Fitting a small helical binder to a PglD-family protein

The surface covered by this binder is a short helix on the target, a PglD N-terminal domain-containing protein, together with several neighboring loops. The helix offers aromatic and small nonpolar side chains, while the loops add charges and exposed backbone.

Target sequence: MTRANRLILLGAGGHAKVIAELARAAGWQIAGFLAPRNDRGEENLGAPLLGDGADLTADPSWLEQNDLFPAIGEGEIRWREFVRLAAAGARVPSLIHPSAIVSPSARIEAGAVVMAGAIIQADSVVGPAAIINTGAQVDHDCTIGAGSMIAPGAVLCGAVHVGDHAFVGAGAVLVPGIHIGRGAFVGAGTTVVNDLSEGTQLKASRRSQVAPIAE

Starting binder, 65 residues: MSEIKRLIEIVIKLLKKKNVEDAEYYIHVLEYVLKSSKNSDKSDREIAEKLKVILKELKEDEKKQ

In silico complex, binder last:
Amino acid sequence: MTRANRLILLGAGGHAKVIAELARAAGWQIAGFLAPRNDRGEENLGAPLLGDGADLTADPSWLEQNDLFPAIGEGEIRWREFVRLAAAGARVPSLIHPSAIVSPSARIEAGAVVMAGAIIQADSVVGPAAIINTGAQVDHDCTIGAGSMIAPGAVLCGAVHVGDHAFVGAGAVLVPGIHIGRGAFVGAGTTVVNDLSEGTQLKASRRSQVAPIAE
Amino acid sequence: MSEIKRLIEIVIKLLKKKNVEDAEYYIHVLEYVLKSSKNSDKSDREIAEKLKVILKELKEDEKKQ
Repeated sequence: MTRANRLILLGAGGHAKVIAELARAAGWQIAGFLAPRNDRGEENLGAPLLGDGADLTADPSWLEQNDLFPAIGEGEIRWREFVRLAAAGARVPSLIHPSAIVSPSARIEAGAVVMAGAIIQADSVVGPAAIINTGAQVDHDCTIGAGSMIAPGAVLCGAVHVGDHAFVGAGAVLVPGIHIGRGAFVGAGTTVVNDLSEGTQLKASRRSQVAPIAE
Repeated sequence: MSEIKRLIEIVIKLLKKKNVEDAEYYIHVLEYVLKSSKNSDKSDREIAEKLKVILKELKEDEKKQ
């Protein structure tokens, strides 16, 4: 089923380019973008600059005729802008790349994006403004917190909980049933076998321990 | 005015109009915003719970025809 959907993006950087391509592939029309003055943004997004976005009510047609989306990679900024959009009365959709495989029992919340090649299995919940990045795999019964990042190629096994604003680095592996606390950071390529408390930073340094699977 | 209070105002306006679908959307967003806030105001959480009750009552009234 297809309906004509119009989208205004907040942001004009590298992440916004990916979002614009994803949105078009999913059937959205990119009506324009909002960002501080940016001479290269129109070329990057293939869409007109509509304003700086400081006052979301500057043109009533923005919210009346469009959904808005925080196309911002940095999680703290993305979450803040998501909240600002919603508080202005904007509708903020979820965006799902057509090549993603999303279980019909999964729930993808407002402002979340599921990138190309990602897989989301049964009964998992992706919180608002979260990013399930390129090729990431989220198995059954996972909960992905608001504003969090599951970076490219990360693997979450069954029943994993990722807290709000957490960052799971590219290619990380989270074993079944673990809890990653609010705001925790998992470095790229790390295999995580124990719960991480709120705010813990587990970086993939040369001294990081990656526990091999014995079986 | 904080974003939480603006969201509350939006929900109140939508409930007064009996716009159940849109009110439910913003209540859901509000709940996530409150959960994500490190030091959310206790009165705002209490107001949000009351709004959820009102939404539930409106949804039940719609089913009664």

The binder's first helix rests near the target's Ala87, and its second runs across the site from Arg91 to Arg182. Every structure and outcome here is computed, not measured. Each trial mutates the binder and is compared with the parent sequence, the best design up to that point.

The first trial makes Lys38→Arg in a binder loop, where the lysine only grazes the target's Arg182. Predicted recognition of the target is better. The arginine forms a salt bridge with the target's Glu198, which probably outweighs having the like charge of Arg182 nearby. Arg38 joins the parent sequence.

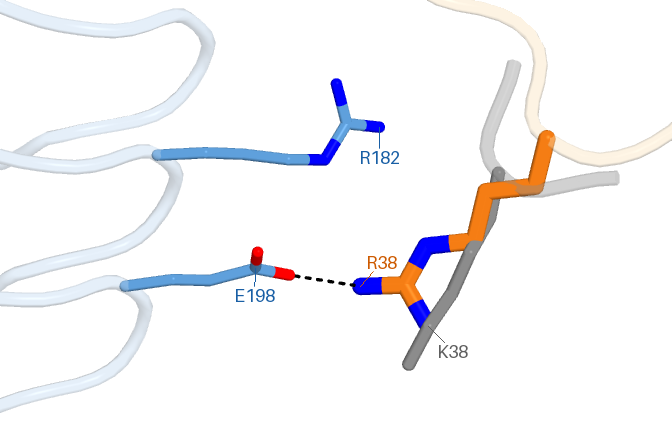
Lys38→Arg near the target's Arg182 and Glu198, with the old side chain gray, the new one orange and target residues blue. Dashes in these pictures mark polar contacts in a single prediction; a bond that most other predictions lack is treated as absent in the text.

Tyr32→Ser changes a second-helix residue that hydrogen bonds to the target's Glu109 and lies against both it and Pro128. The variant is expected to fall far short of the parent sequence in binding. Serine keeps only the Pro128 contact, and is presumably too small to cover the surface beneath the ring.

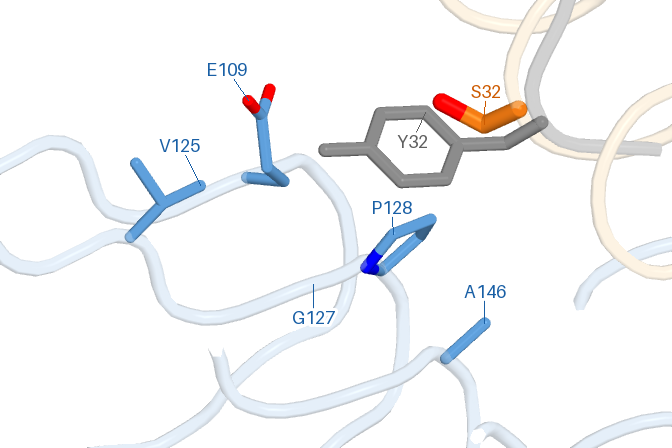
Tyr32→Ser with the target's Glu109, Gly127 and Pro128.

Tyr25→Met, on the same helix, replaces a ring that rests on the target's Arg91 and Ala110 and hydrogen bonds to the Val92 backbone. The computed effect on binding is strongly unfavorable. No reliable bound arrangement emerges, perhaps because flexible methionine supplies neither a flat face nor a hydrogen bond donor.

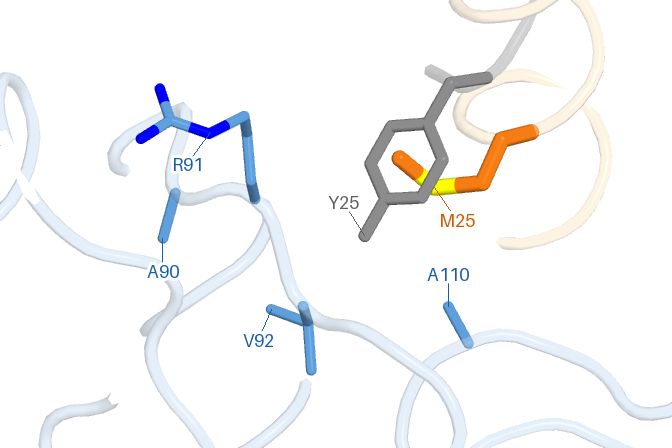
Tyr25→Met with the target's Arg91, Val92 and Ala110.

Asp22→Asn alters the second-helix residue that forms a salt bridge with the target's Arg91. Modelled recognition is much poorer, and the binder's placement becomes uncertain. Asparagine has nearly the same shape but no charge, suggesting that this parent sequence depends on the ion pair.

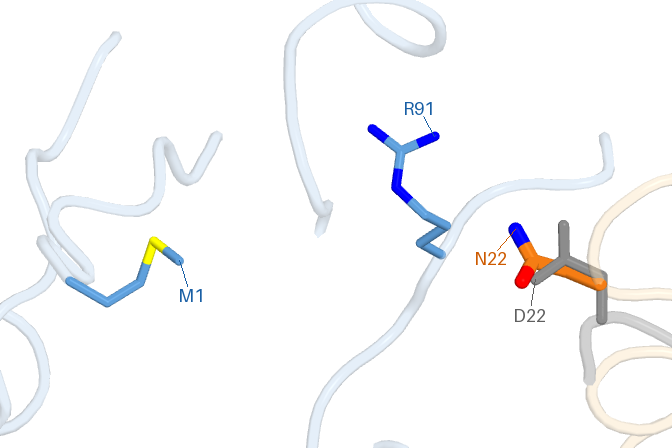
Asp22→Asn with the target's Met1 and Arg91.

Ser36→Leu sits at the far end of that helix. The serine touches the target's Trp79, hydrogen bonds to His165, and uses its backbone to bond with Arg182. With leucine, the binder is expected to trail the parent sequence by a wide margin. There is no dependable complex to inspect, but leucine may be too large for this spot.

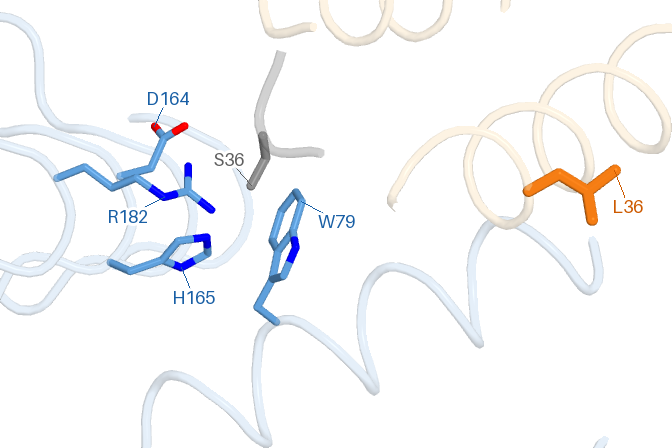
Ser36→Leu, laid onto the earlier design's pose, with the target's Trp79, Asp164, His165 and Arg182.

The next trial pairs Arg6→Leu with Tyr25→Phe. Arg6, on the binder's first helix, leans on the target's Ala87, while Tyr25 contacts Arg91, Ala110 and the Val92 backbone. The predicted effect is heavily unfavorable, with no convincing docked position. Phenylalanine lacks the tyrosine's hydroxyl and leucine lacks the arginine's charge and reach, so either could be responsible.

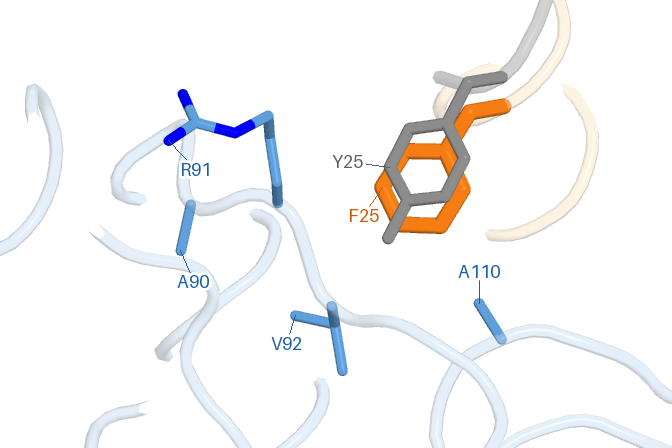
Tyr25→Phe with the target's Arg91, Val92 and Ala110.

Glu3→Tyr changes a residue near the binder's N-terminus that lies against the target's Val83 and Ala87. Predicted recognition is intact, at about the same level. Tyrosine keeps both contacts and adds Arg84, so there appears to be room for a ring but little reward. The parent sequence keeps Glu3.

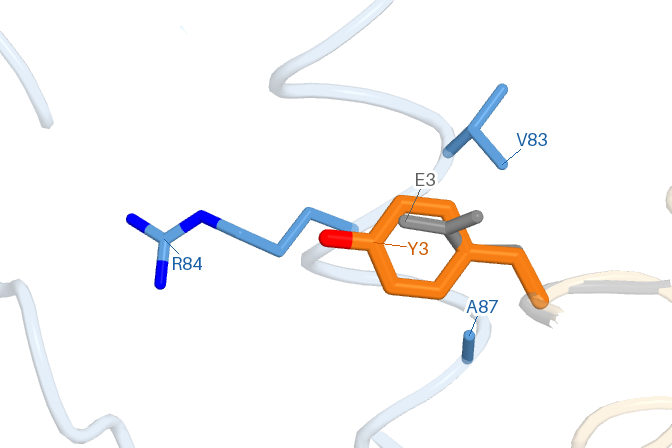
Glu3→Tyr with the target's Val83, Arg84 and Ala87.

Asp22→Thr returns to the binder's salt bridge with the target's Arg91. This variant is expected to bind far less well than the parent sequence. Threonine makes no lasting contact, and the binder's Tyr25 also loses its hold on Arg91. In this setting, the aspartate may help position the arginine for the ring.

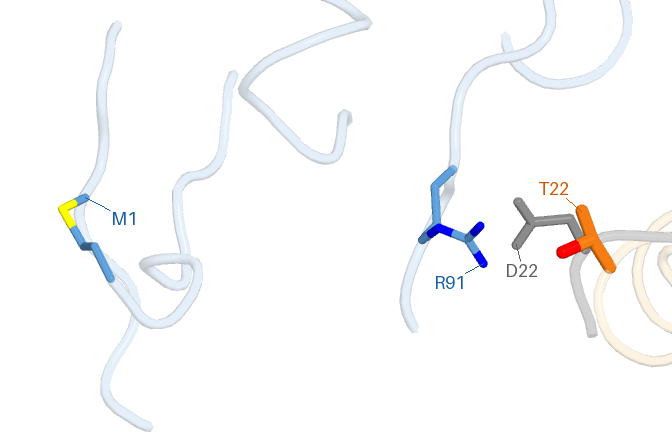
Asp22→Thr with the target's Met1 and Arg91.

Tyr32→Trp revisits the binder's ring over the target's Glu109 and Pro128. The computed effect on binding is favorable. Tryptophan gives up the hydrogen bond to Glu109 but packs against Glu109, Gly127, Pro128 and Ala146. Together with the serine result, this suggests that broad coverage matters more here than that bond. Trp32 is carried forward.

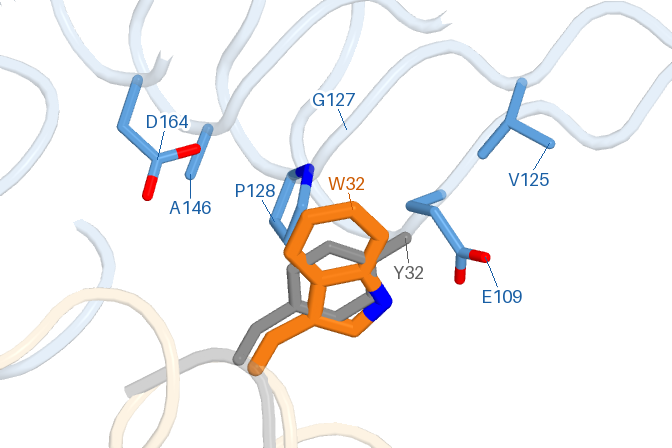
Tyr32→Trp with the target's Glu109, Gly127, Pro128 and Ala146.

Arg6→Lys keeps the positive charge on the binder residue resting against the target's Ala87. Modelled recognition is much poorer, and no trustworthy complex appears. Charge alone is evidently not enough, though the modest contact with an alanine does not explain so large a loss.

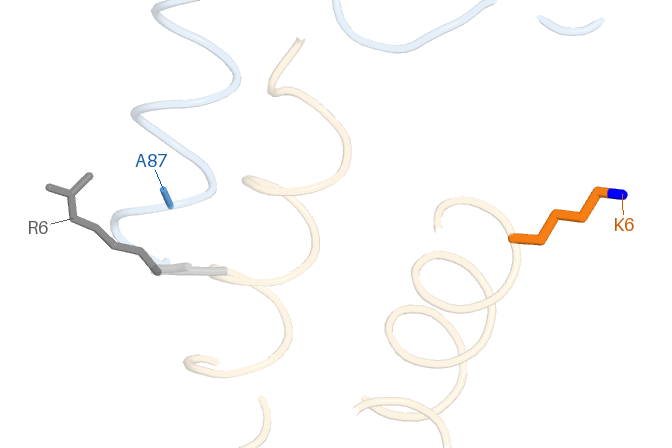
Arg6→Lys, laid onto the earlier design's pose, with the target's Ala87.

Tyr26→Phe and Ser36→Val come together, both on the second helix. Tyr26 hydrogen bonds to the backbone of the target's Gly89 and Ala90 and touches Gly89 and Arg91. Ser36 touches Trp79 and bonds to Asp164, His165 and, through its backbone, Arg182. The variant is expected to surpass the parent sequence in binding.

Phe26 lies against the target's Ala86, Gly89, Ala90 and Arg91. Val36 nestles against Trp79 and Asp164 and retains the backbone bond to Arg182. Both trade side-chain hydrogen bonds for packing, and compact valine may fit where leucine does not. Neither can be credited alone, and both enter the parent sequence.

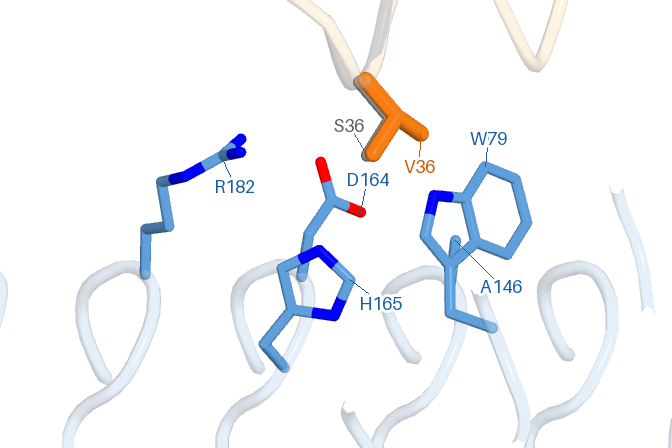
Ser36→Val with the target's Trp79, Asp164, His165 and Arg182.

Another second-helix pair is Tyr25→His with His28→Arg. Tyr25 contacts the target's Arg91, Ala110 and Val92 backbone, and His28 touches and hydrogen bonds to Glu109. The predicted effect on binding is roughly neutral, so neither is kept.

His25 rests on the target's Arg91 and Val92 without the backbone bond, which suggests that a polar ring can serve, at least in this combination. Arg28 forms a salt bridge with Glu109 but presses against the positive Arg107. Elsewhere, the binder's Trp32 gains a hydrogen bond to Glu109 and Val36 loses contact with Asp164.

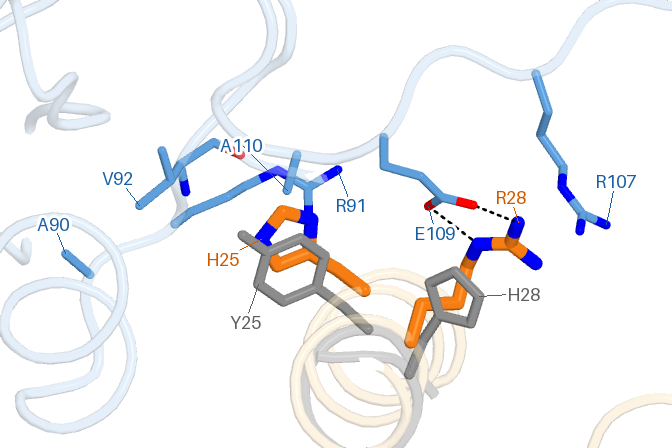
Tyr25→His and His28→Arg with the target's Arg91, Val92, Arg107 and Glu109.

Ile10→Asn and Val29→Ile change one residue on each contacting helix. Ile10 touches the target's Ala87, and Val29 touches Phe82. Computed recognition is about the same. Asn10 hydrogen bonds to the Ala87 backbone and Ile29 extends to Ala86, while the binder's Glu3 picks up Arg84 and Tyr25 loses Ala110. These exchanges seem to balance, and the parent sequence stands.

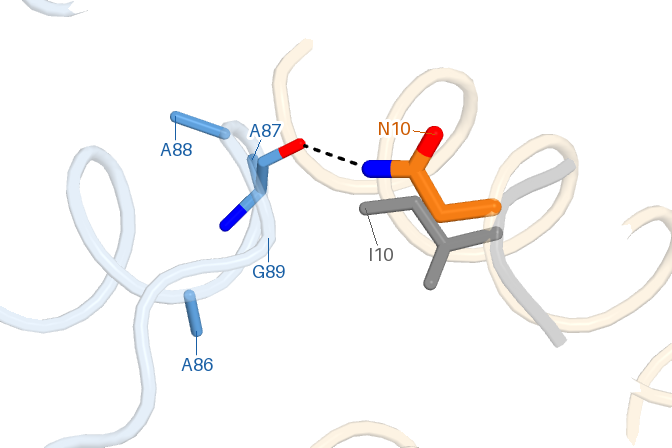
Ile10→Asn with the target's Ala86, Ala87, Ala88 and Gly89.

His28→Arg now appears alone, replacing the histidine bonded to the target's Glu109. The variant is expected to roughly equal the parent sequence in binding. Arginine again pairs with Glu109, and the binder's Trp32 again gains a hydrogen bond there. Repulsion from the target's Arg107 plausibly cancels the benefit, and His28 stays.

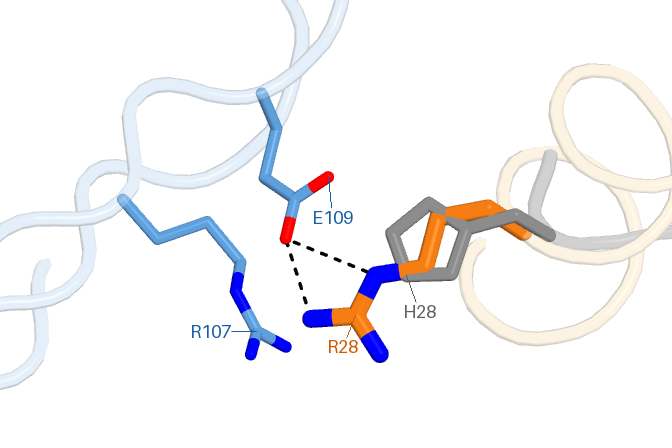
His28→Arg with the target's Arg107 and Glu109.

Asp22→Thr is next combined with Ser43→Arg. Asp22 pairs with the target's Arg91, while Ser43, on the binder's third helix, has no consistent target contact. The modelled effect on binding is about nil, and neither mutation is adopted. Thr22 only brushes Arg91, and Arg43 finds no steady partner. The contrast with the earlier threonine trial could reflect the Trp32, Phe26 and Val36 acquired since, or an indirect effect of Arg43. The contacts do not settle it.

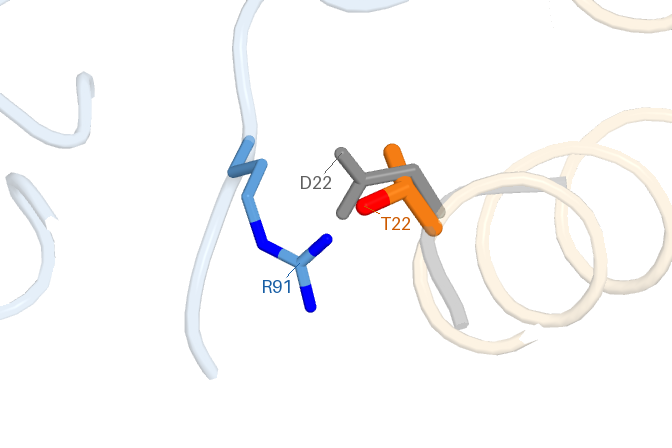
Asp22→Thr with the target's Arg91.

Glu3→Pro alters the first-helix residue lying on the target's Val83 and Ala87. Predicted recognition is poorer. Proline keeps Val83 but loses Ala87, which both glutamate and tyrosine reach. Its short ring probably cannot span the two, and it also constrains the backbone.

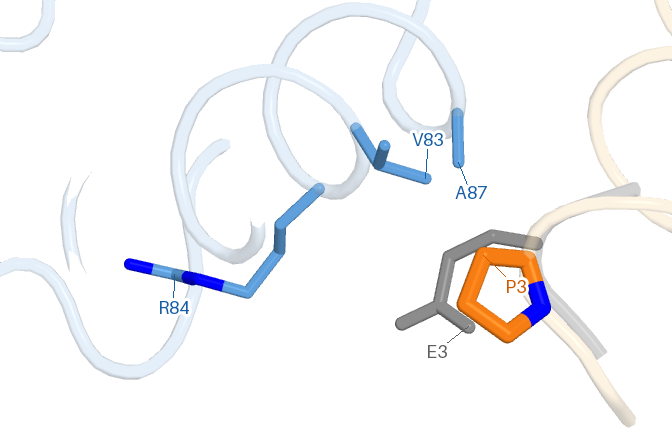
Glu3→Pro with the target's Val83, Arg84 and Ala87.

Val29→Ile, on its own, adds a carbon to the side chain touching the target's Phe82. Binding is expected to be on a par with the parent sequence. Isoleucine touches just Phe82 this time, so the extra bulk seems tolerated but unused. Val29 remains.

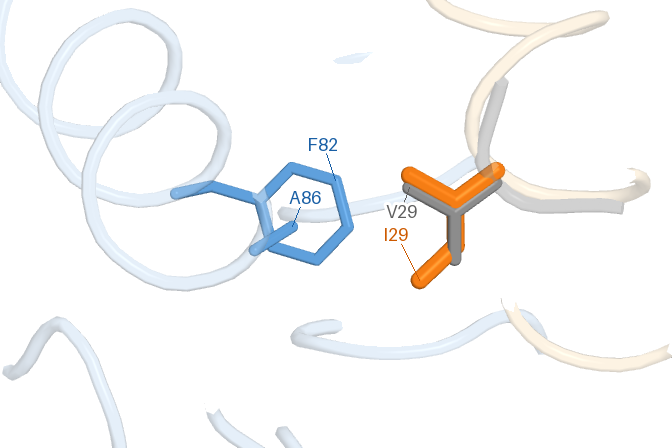
Val29→Ile with the target's Phe82 and Ala86.

Glu3→Leu arrives with Phe26→Arg. Glu3 touches the target's Val83 and Ala87, and Phe26 covers Ala86, Gly89, Ala90 and Arg91. The computed effect on binding is strongly unfavorable. Leu3 has no stable contact, Arg26 merely skims Gly89, and the binder's Tyr25 loses Ala110. New contacts from Trp32 to the target's Glu109 and from Val36 to Ala146 do not compensate. Swapping a well-packed ring for a positive charge near Arg91 is a plausible cause, but the two mutations cannot be separated.

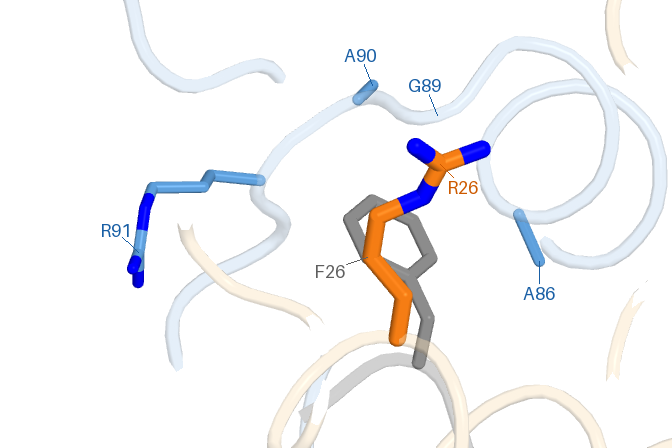
Phe26→Arg with the target's Ala86, Gly89, Ala90 and Arg91.

The best design overall carries Tyr26→Phe, Tyr32→Trp, Ser36→Val and Lys38→Arg. It is predicted to bind far better than the starting binder, and its interface is modelled with confidence.

Final sequence: MSEIKRLIEIVIKLLKKKNVEDAEYFIHVLEWVLKVSRNSDKSDREIAEKLKVILKELKEDEKKQ

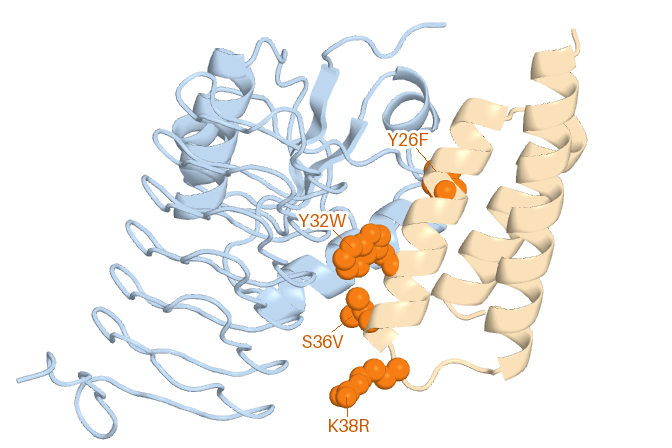
The final complex, with the target pale blue, the binder pale orange and side chains that differ from the start as orange spheres.

For this target, the predictions favor a second helix that lays rings across the loops. Binder position 32 wants a large aromatic, best of all tryptophan, over the target's Glu109, Gly127, Pro128 and Ala146. Position 25 suits tyrosine against Arg91 and Val92, with histidine tolerated in one combination. Phenylalanine at 26 and compact valine at 36 are favored as a pair, while the binder's Val29 and Val33 cover the target's Phe82, Trp79 and Val83.

Salt bridges flank this packing, from the binder's Arg38 to the target's Glu198 and from Asp22 to Arg91. Aspartate is the safer choice at 22, although the need for it depends on the rest of the sequence. On the first helix, the predictions favor keeping Arg6 and a side chain at 3 that reaches both Val83 and Ala87 of the target. Positions 10, 28 and 29 allow some variation without predicted gain.

The predictions argue against serine at 32, methionine at 25, leucine at 36, lysine at 6 and proline at 3. Arginine at 26 is also suspect, though it is only tried alongside another mutation.